# Antibody mutations against a lipoyl-binding domain-containing protein

The target is a lipoyl-binding domain-containing protein from Thermoactinomycetaceae: MKIQSSIVSSYHGTVVKIFHPFSLSFRKDQPLFLIRTKEGLLKEVVADSPGTIHSFEVSVGDEVVPGMILAYTEEDLSDYESGHDSKASETC

The starting antibody Fv, numbered sequentially along each chain: VH: EVQLVQSGAEVKKPGASVKVSCKASGYTFIEHVIYWVRQAPGQGLEWIGEIFAKYDLKNFNEKFKSRATLTVDTSTSTAYLELSSLRSEDTAVYYCARRGYPDYWGQGTLVTVSS VL: DIQMTQSPSSLSASVGDRVTITCKASQNIDDSLAWFQQKPGKAPKGLIRSASTLESGVPSRFSGSGSGTDFTLTISSLQPEDFATYYCQQVNDNSWTFGQGTKVEIK

Here is the predicted structure of the unmutated complex.
């Protein structure tokens, strides 16, 4: 099952890096953004499900807050509940 | 038991370079930022810059950007600060620290620049 | 760069005294402020993060308050081991500026 979704920040901080997937495809737990928090820590924003990037909504240097949309995506939820298929079927 | 162990004291002449090492243990080296601070005798703390080994990301205090080099060796979990074109005002104790909850600090490295 | 100004530069106090140190930022830094303690010949030690959150193992006599530009470190009842120099640091931007320090000396 594929749905329209988004990647949101869990952090208040500044975008330091955007990890552009070469084919716009990403796997579960793949880092997509690196945020420097107000405490000076570097935190990754990861994908909860596999999918594809529709659009990036922020740029490096942008300030973000919790709940802010960083990207719009199309996510494949058919692997979301099972977990075993996504890990067992992961290719190099 | 996070530990940061720094190299020993250095005496340098003006115009030379110095390279201070900071060997980290007790945590996953690439997952944390290492930053550098110096303290001239009788003076306060001055932030120099930072490096995040996982993605080789660096930020510098503009004052030092042209003279400071930050590198890591992930195979030995060691961070390095190199400062070139030394002047007498660069005489200070140089600290490395790991950003976290809490931060952990190295013991400091005295660099003396004198003719 | 964001300038951090501490007040006072030094103070003399007795064991048991209530000590208050202030730190002022040249622009709004929200709560992106840390406090450090440094004893002679030793590396700084973190006391407080995010303006008011005590680091693990820090005695409860230490407290921090403030947001925006005006911040305070308070030691409610000074102990012999608290004679040290205290620094604030802003972590709001990539310059990570320290205050000049406040030396707390025995009276």
């Amino acid at each position: 099952m594929k749905i329209q979704s988004s990647i949101v920040s869990s952090y208040h901080g500044t975008v330091v890096k955007i990890f552009h997937p070469f084919s716009l495809s990403f796997r579960k737990d793949q880092p997509l953004f690196l945020i420097r928090t107000k405490e000076g820590l570097l935190k990754e924003v990861v994908a909860d499900s596999p999918g594809t990037i529709h659009s990036f909504e922020v740029s490096v240097g942008d300030e973000v807050v919790p709940g802010m949309i960083l990207a719009y995506t199309e996510e494949d939820l058919s692997d979301y509940e099972s977990g075993h298929d996504s890990k067992a079927s992961e290719t190099c | 038991e996070v530990q940061l162990v720094q190299s020993g004291a250095e005496v340098k002449k003006p115009g030379a370079s110095v390279k201070v090492s900071c060997k980290a243990s007790g945590y996953t080296f690439i997952e944390h930022v290492i930053y550098w601070v110096r303290q001239a005798p009788g003076q306060g703390l001055e932030w120099i810059g930072e490096i995040f080994a996982k993605y080789d990301l660096k930020n510098f205090n503009e004052k030092f950007k042209s003279r400071a080099t930050l590198t890591v060796d992930t195979s030995t979990s060691t961070a390095y600060l190199e400062l070139s074109s030394l002047r007498s005002e660069d005489t200070a104790v140089y600290y490395c620290a790991r950003r976290g909850y809490p931060d952990y600090w190295g013991q400091g490295t005295l660099v003396t620049v004198s003719s | 760069d964001i300038q951090m100004t501490q007040s006072p530069s030094s103070l003399s106090a007795s064991v048991g005294d209530r000590v208050t140190i202030t730190c002022k930022a040249s622009q709004n830094i929200d709560d992106s402020l840390a406090w450090f303690q440094q004893k002679p010949g030793k590396a700084p030690k973190g006391l407080i993060r995010s303006a008011s959150t005590l680091e693990s193992g820090v005695p409860s006599r230490f407290s921090g308050s403030g947001s925006g530009t005006d911040f305070t470190l308070t030691i409610s009842s000074l102990q012999p081991e608290d004679f040290a120099t205290y620094y604030c640091q802003q972590v709001n931007d990539n310059s990570w500026t320290f205050g000049q320090g406040t030396k707390v000396e025995i009276k």

Every structure and effect on binding described here comes from computation, not experiment.

## Light-chain CDR3

The first variant changes light-chain aspartate 93 to phenylalanine and is predicted to be tolerated, with no clear gain. The aspartate has no stable contact, whereas phenylalanine lies against target Thr14, Val16 and Gly61 and makes a backbone hydrogen bond to Arg36. Light-chain Ser32 loses its bond to the target Lys38 backbone, perhaps offsetting this. The starting design remains the reference, the best design so far.

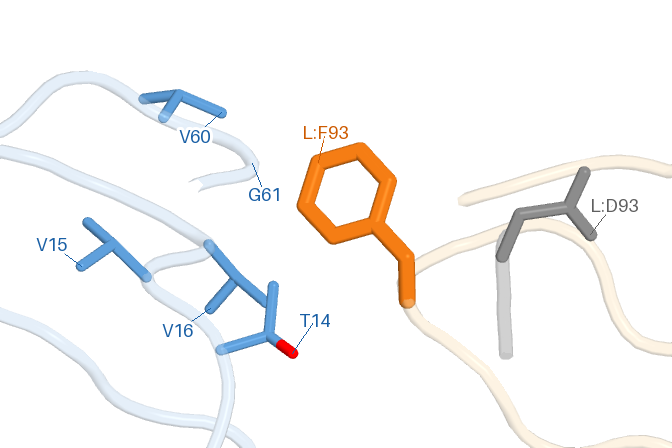
Light-chain aspartate 93 (gray, overlaid on the new pose) to phenylalanine (orange), with target Thr14, Val16 and Gly61 (blue). Each close-up shows one of several predicted models, with close polar atoms joined by dashes; the discussion ignores those that don't recur across predictions.

Mutating light-chain asparagine 92 to tryptophan is predicted to be damaging. The asparagine hydrogen-bonds to target Lys38, but the variant cannot be placed reliably, so contacts cannot explain the decline.

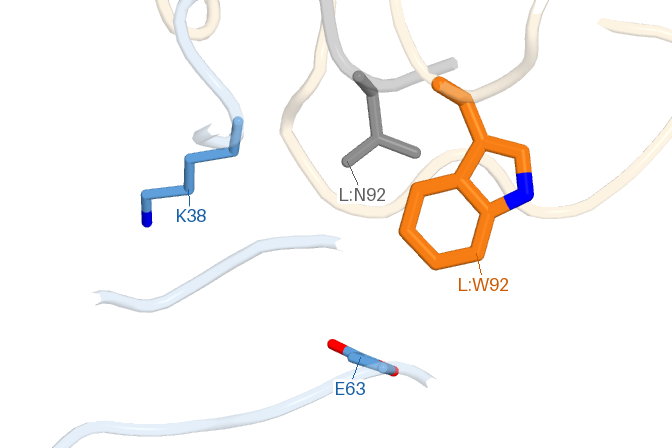
Light-chain asparagine 92 to tryptophan, with target Lys38 and Glu63.

## Around target residues 38 to 42

Heavy-chain arginine 99 to lysine, together with heavy-chain glycine 100 to serine, is predicted to be advantageous. Lysine rests on target Gly40 and Leu41 as arginine does, and serine, like glycine, only grazes Leu41. These contacts reveal neither the cause nor which mutation matters. Both enter the reference.

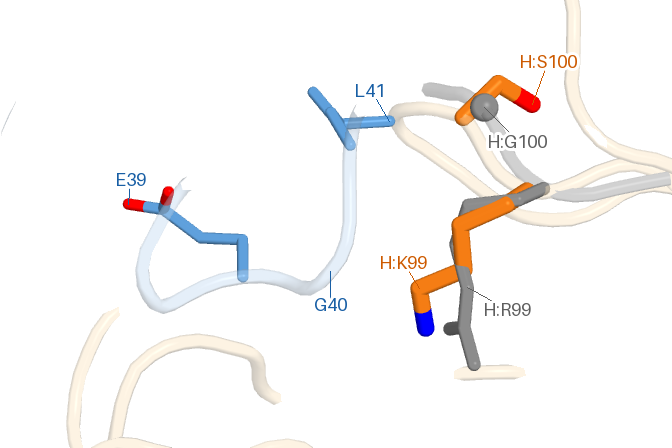
Heavy-chain arginine 99 to lysine and glycine 100 to serine, with target Glu39, Gly40 and Leu41.

Three light-chain mutations, aspartate 31 to tyrosine, serine 32 to arginine and tryptophan 96 to methionine, are predicted to be severely damaging together. In the reference, the aspartate brushes target Lys38, the serine bonds to its backbone and the tryptophan covers target Gly40. Arginine might be repelled by that lysine, but without a dependable pose this is conjecture.

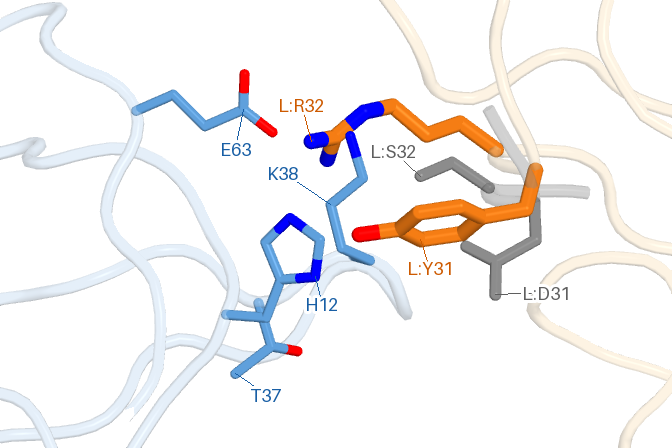
Light-chain serine 32 to arginine and aspartate 31 to tyrosine, overlaid on the earlier pose, with target His12, Thr37, Lys38 and Glu63.

The next variant combines heavy-chain phenylalanine 52 to tyrosine with light-chain serine 32 to asparagine and tryptophan 96 to isoleucine, and is predicted to be strongly damaging. The phenylalanine sits on target Leu34 and Leu42; the replacements have no trustworthy placement. Both triple variants enlarge light-chain Ser32 and remove light-chain Trp96, so either change could be responsible.

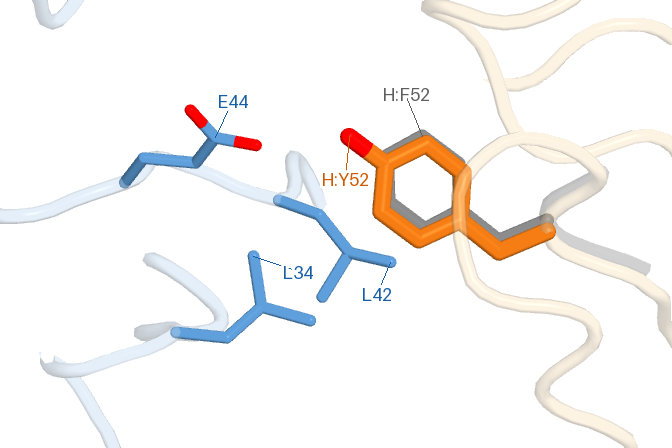
Heavy-chain phenylalanine 52 to tyrosine, with target Leu34, Leu42 and Glu44.

## The two CDR3 loops

Pairing heavy-chain tyrosine 101 to isoleucine with light-chain aspartate 93 to phenylalanine is predicted to be advantageous. Isoleucine gives up tyrosine's hydrogen bond and packing with target Glu39 but keeps Leu41, a natural partner for an aliphatic side chain. Phenylalanine again adds packing on target Thr14 and Val16 and a backbone bond to Arg36. Its earlier neutrality hints that isoleucine matters, but the background has changed too. Both are carried forward.

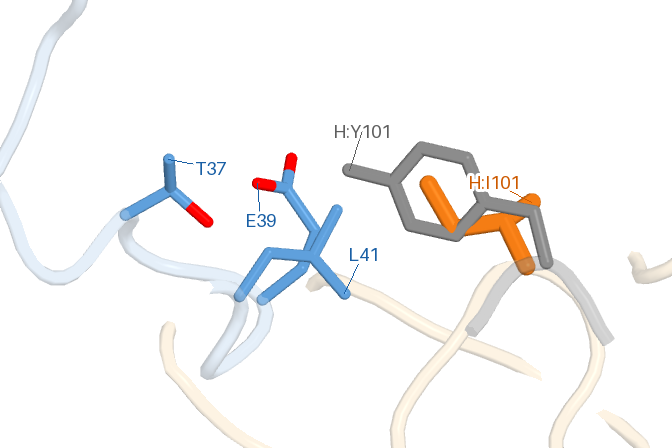
Heavy-chain tyrosine 101 to isoleucine, with target Thr37, Glu39 and Leu41.

On its own, heavy-chain isoleucine 101 to phenylalanine is predicted to be damaging. The ring touches target Glu39 as well as Leu41, so more contact is not necessarily better. A compact, branched side chain may fit here more comfortably, and isoleucine stays.

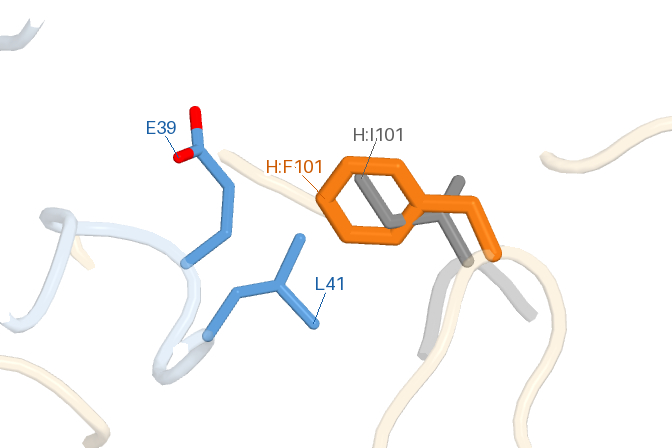
Heavy-chain isoleucine 101 to phenylalanine, with target Glu39 and Leu41.

Heavy-chain threonine 28 to leucine plus light-chain phenylalanine 93 to tyrosine is predicted to be tolerated, making little difference. Neither residue at heavy-chain 28 engages the target steadily. Tyrosine preserves phenylalanine's contacts and adds target Gly61, suggesting room for a hydroxyl but little need for one. The reference is unchanged.

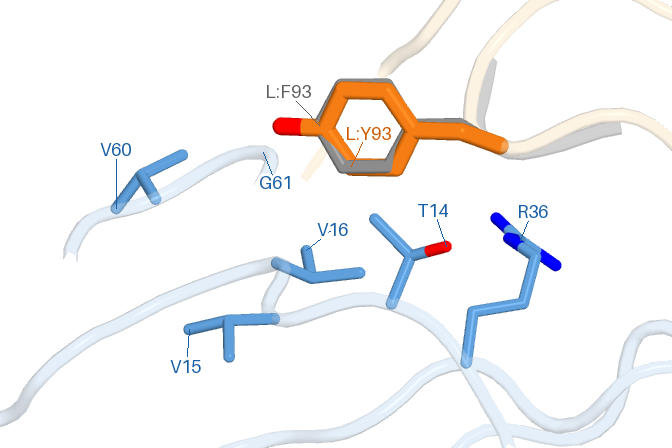
Light-chain phenylalanine 93 to tyrosine, with target Thr14, Val16, Arg36 and Gly61.

Light-chain asparagine 92 to tryptophan, made on the current reference, is predicted to be advantageous and is kept. Here asparagine only skims target Arg36, while the broad indole reaches Thr14 and Glu63. Target Lys38 trades its salt bridge with light-chain Asp30 for one with Asp31, loses its backbone bond to light-chain Ser32 and gains contact with light-chain Ser50. Light-chain Phe93 also reaches target Val60.

The same mutation is damaging in the starting design. Plausibly, the neighboring phenylalanine now positions the loop to accept tryptophan, although the heavy chain also differs.

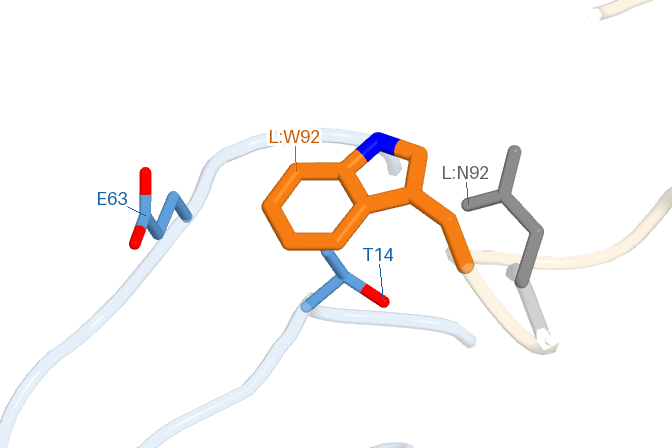
Light-chain asparagine 92 to tryptophan, with target Thr14 and Glu63.

In the heavy chain, valine 33 to leucine with isoleucine 101 to tyrosine is predicted to be damaging. Valine sits against target Leu42, whereas leucine only grazes it, Arg36 and Gly40. Tyrosine regains its hydrogen bond to target Glu39, and earlier polar contacts with Lys38 return, but light-chain Trp92 leaves target Glu63. Poorer packing may outweigh the polar gains, with either mutation potentially responsible.

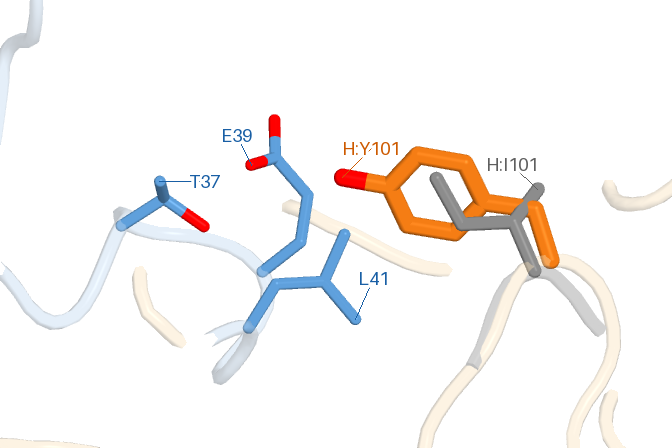
Heavy-chain isoleucine 101 to tyrosine, with target Thr37, Glu39 and Leu41.

Changing light-chain aspartate 30 to tyrosine and phenylalanine 93 to histidine is predicted to be damaging. Tyrosine replaces a like-charge approach to target Glu63 with a hydrogen bond, which looks helpful, though aspartate's bond to target His12 goes. Histidine loses all of phenylalanine's steady contacts: packing on target Thr14, Val15, Val16, Val60 and Gly61, and backbone bonds to Thr14 and Arg36. A polar ring probably suits this valine-rich patch poorly.

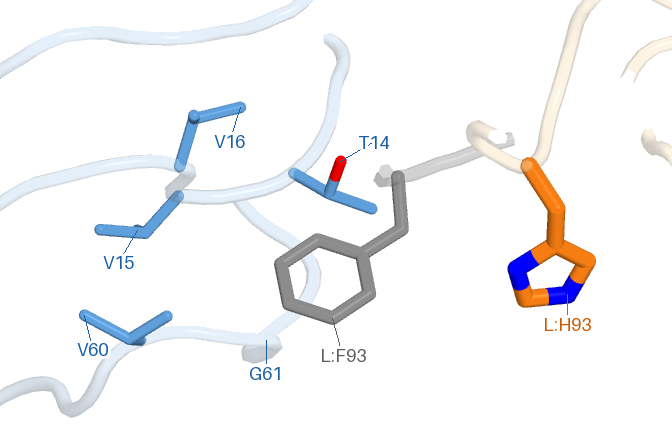
Light-chain phenylalanine 93 to histidine, with target Thr14, Val15, Val16, Val60 and Gly61.

A variant with heavy-chain lysine 99 to arginine and light-chain tryptophan 92 to asparagine is predicted to be highly damaging. Arginine contacts target Leu41 in place of Gly40, and asparagine retains none of tryptophan's hold on Thr14 and Glu63. Light-chain packing on target Lys38 and Gly61 also recedes. This agrees with the earlier gains without separating the two reversions.

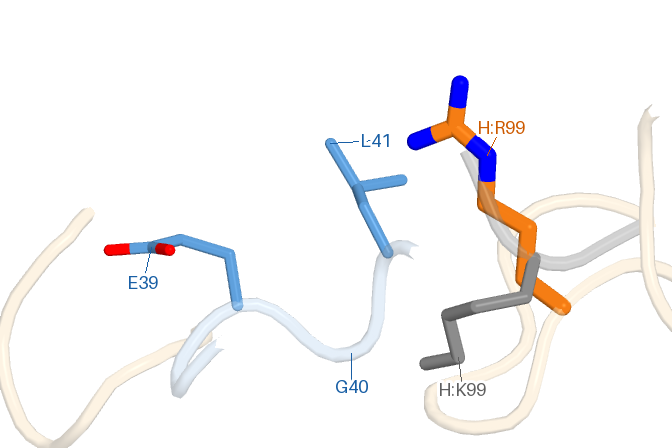
Heavy-chain lysine 99 to arginine, with target Glu39, Gly40 and Leu41.

## The target strand bearing Leu34 and Arg36

Together, heavy-chain histidine 32 to tyrosine, light-chain aspartate 31 to glutamate and light-chain tryptophan 96 to isoleucine are predicted to be advantageous. Heavy-chain 32 makes no stable contact either way. Glutamate keeps the salt bridge to target Lys38 without aspartate's packing, and isoleucine merely brushes target Arg36 where tryptophan lies against Arg36 and Gly40. The thinner contacts do not explain the gain. All three join the reference.

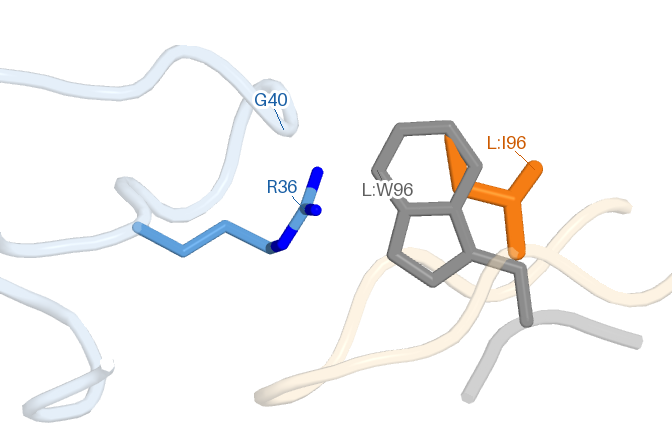
Light-chain tryptophan 96 to isoleucine, with target Arg36 and Gly40.

Heavy-chain phenylalanine 52 to tyrosine is predicted to be tolerated, with essentially no change, and is not adopted. Either ring covers target Leu34 and Leu42. Because this variant also carries light-chain Ile96, suspicion for the earlier triple variant's decline shifts toward light-chain serine 32 to asparagine, though the backgrounds differ.

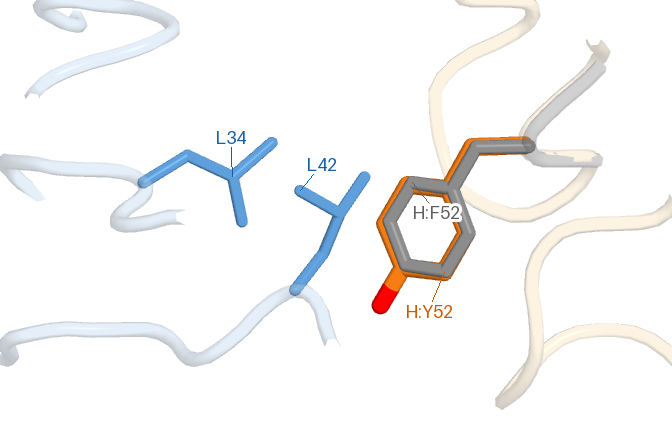
Heavy-chain phenylalanine 52 to tyrosine, with target Leu34 and Leu42.

## The target's valine patch and the CDR3 loops

Combining heavy-chain isoleucine 101 to serine with light-chain phenylalanine 93 to histidine is predicted to be very damaging. Serine loses target Leu41 and scarcely reaches Glu39. Histidine keeps target Thr14, Gly61 and the backbone bond to Arg36 but none of the valines, and light-chain Trp92 loses its packing too. Polar replacements appear to weaken two hydrophobic contact areas at once.

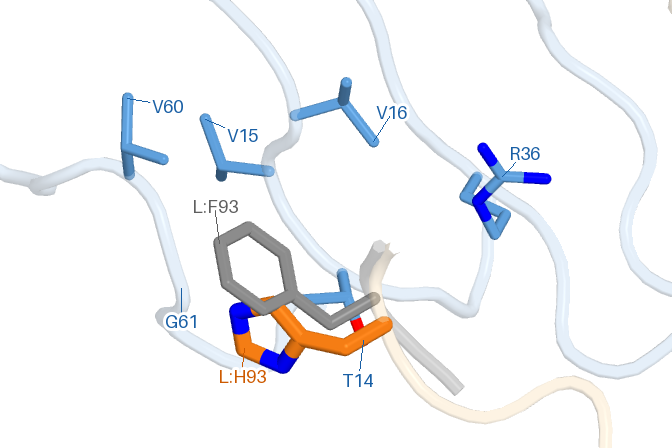
Light-chain phenylalanine 93 to histidine, with target Thr14, Val16, Arg36 and Val60.

Light-chain phenylalanine 93 to leucine with light-chain isoleucine 96 to tyrosine is predicted to be damaging. Leucine preserves the backbone bonds but misses target Val15 and Val60. Tyrosine packs against target Arg36 and hydrogen-bonds to it and to the Gly40 backbone. Reduced valine coverage, the return of a bulky ring at light-chain 96, or both may outweigh those bonds.

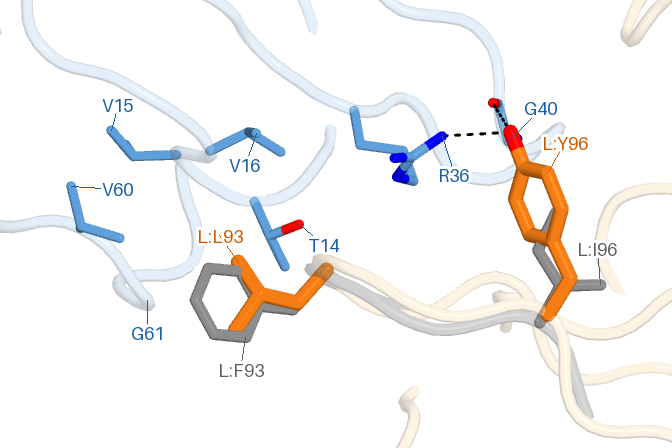
Light-chain phenylalanine 93 to leucine and isoleucine 96 to tyrosine, with target Val15, Arg36, Gly40 and Val60.

Heavy-chain isoleucine 101 to proline alongside light-chain phenylalanine 93 to isoleucine is predicted to be severely damaging. No reliable pose shows what becomes of the contacts with target Glu39, Leu41 and the valines. Proline may distort the loop and isoleucine may lack the ring's reach, but both ideas are inferences.

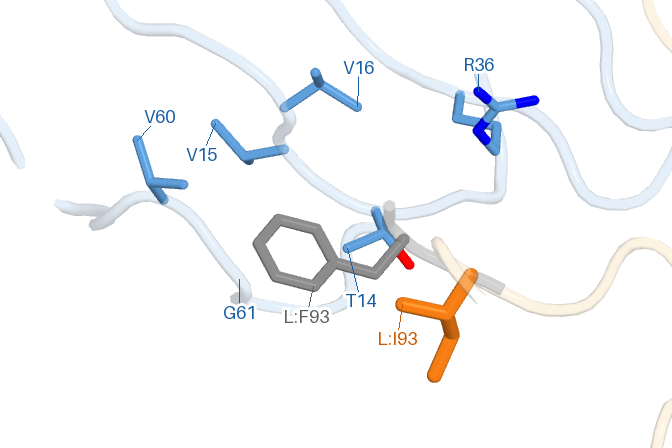
Light-chain phenylalanine 93 to isoleucine, with target Thr14, Val16, Arg36 and Val60.

## The whole interface

The best design carries heavy-chain Tyr32, Lys99, Ser100 and Ile101 with light-chain Glu31, Trp92, Phe93 and Ile96. It is predicted to be far better than the start, and its interface is modelled with confidence.

Its sequence: VH: EVQLVQSGAEVKKPGASVKVSCKASGYTFIEYVIYWVRQAPGQGLEWIGEIFAKYDLKNFNEKFKSRATLTVDTSTSTAYLELSSLRSEDTAVYYCARKSIPDYWGQGTLVTVSS VL: DIQMTQSPSSLSASVGDRVTITCKASQNIDESLAWFQQKPGKAPKGLIRSASTLESGVPSRFSGSGSGTDFTLTISSLQPEDFATYYCQQVWFNSITFGQGTKVEIK

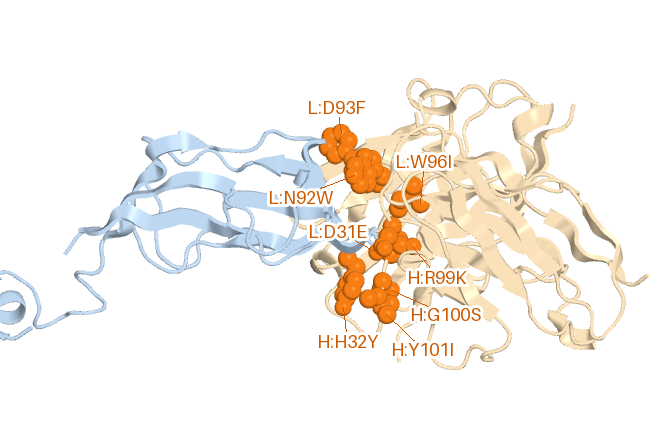
The final complex, with the target pale blue, the antibody pale orange and side chains that differ from the start as orange spheres.

The predictions favor adjacent aromatic residues in light-chain CDR3. Phenylalanine at 93 covers the target's valine patch, with tyrosine an apparently acceptable substitute. Tryptophan at 92 covers target Thr14 and Glu63, but helps only after other CDR3 mutations are present. In heavy-chain CDR3, they favor isoleucine at 101 against target Leu41, and Lys99 with Ser100 as a pair.

Heavy-chain Val33, an aromatic ring at 52 and Tyr55 together cover target Phe19, Leu34 and Leu42. Salt bridges join heavy-chain Glu50 to target Arg36, heavy-chain Lys54 to target Glu44, and an acidic light-chain 31 to target Lys38. Heavy-chain 50, 54 and 55 are never varied, so their importance rests on modelled contacts alone.

The predictions disfavor phenylalanine at heavy-chain 101. On evidence from combined mutations only, they also discourage tyrosine, serine or proline there, histidine or aliphatic residues at light-chain 93, and enlarging light-chain Ser32 or heavy-chain Val33. Overall, they favor preserving well-fitted hydrophobic packing over adding hydrogen bonds at its expense.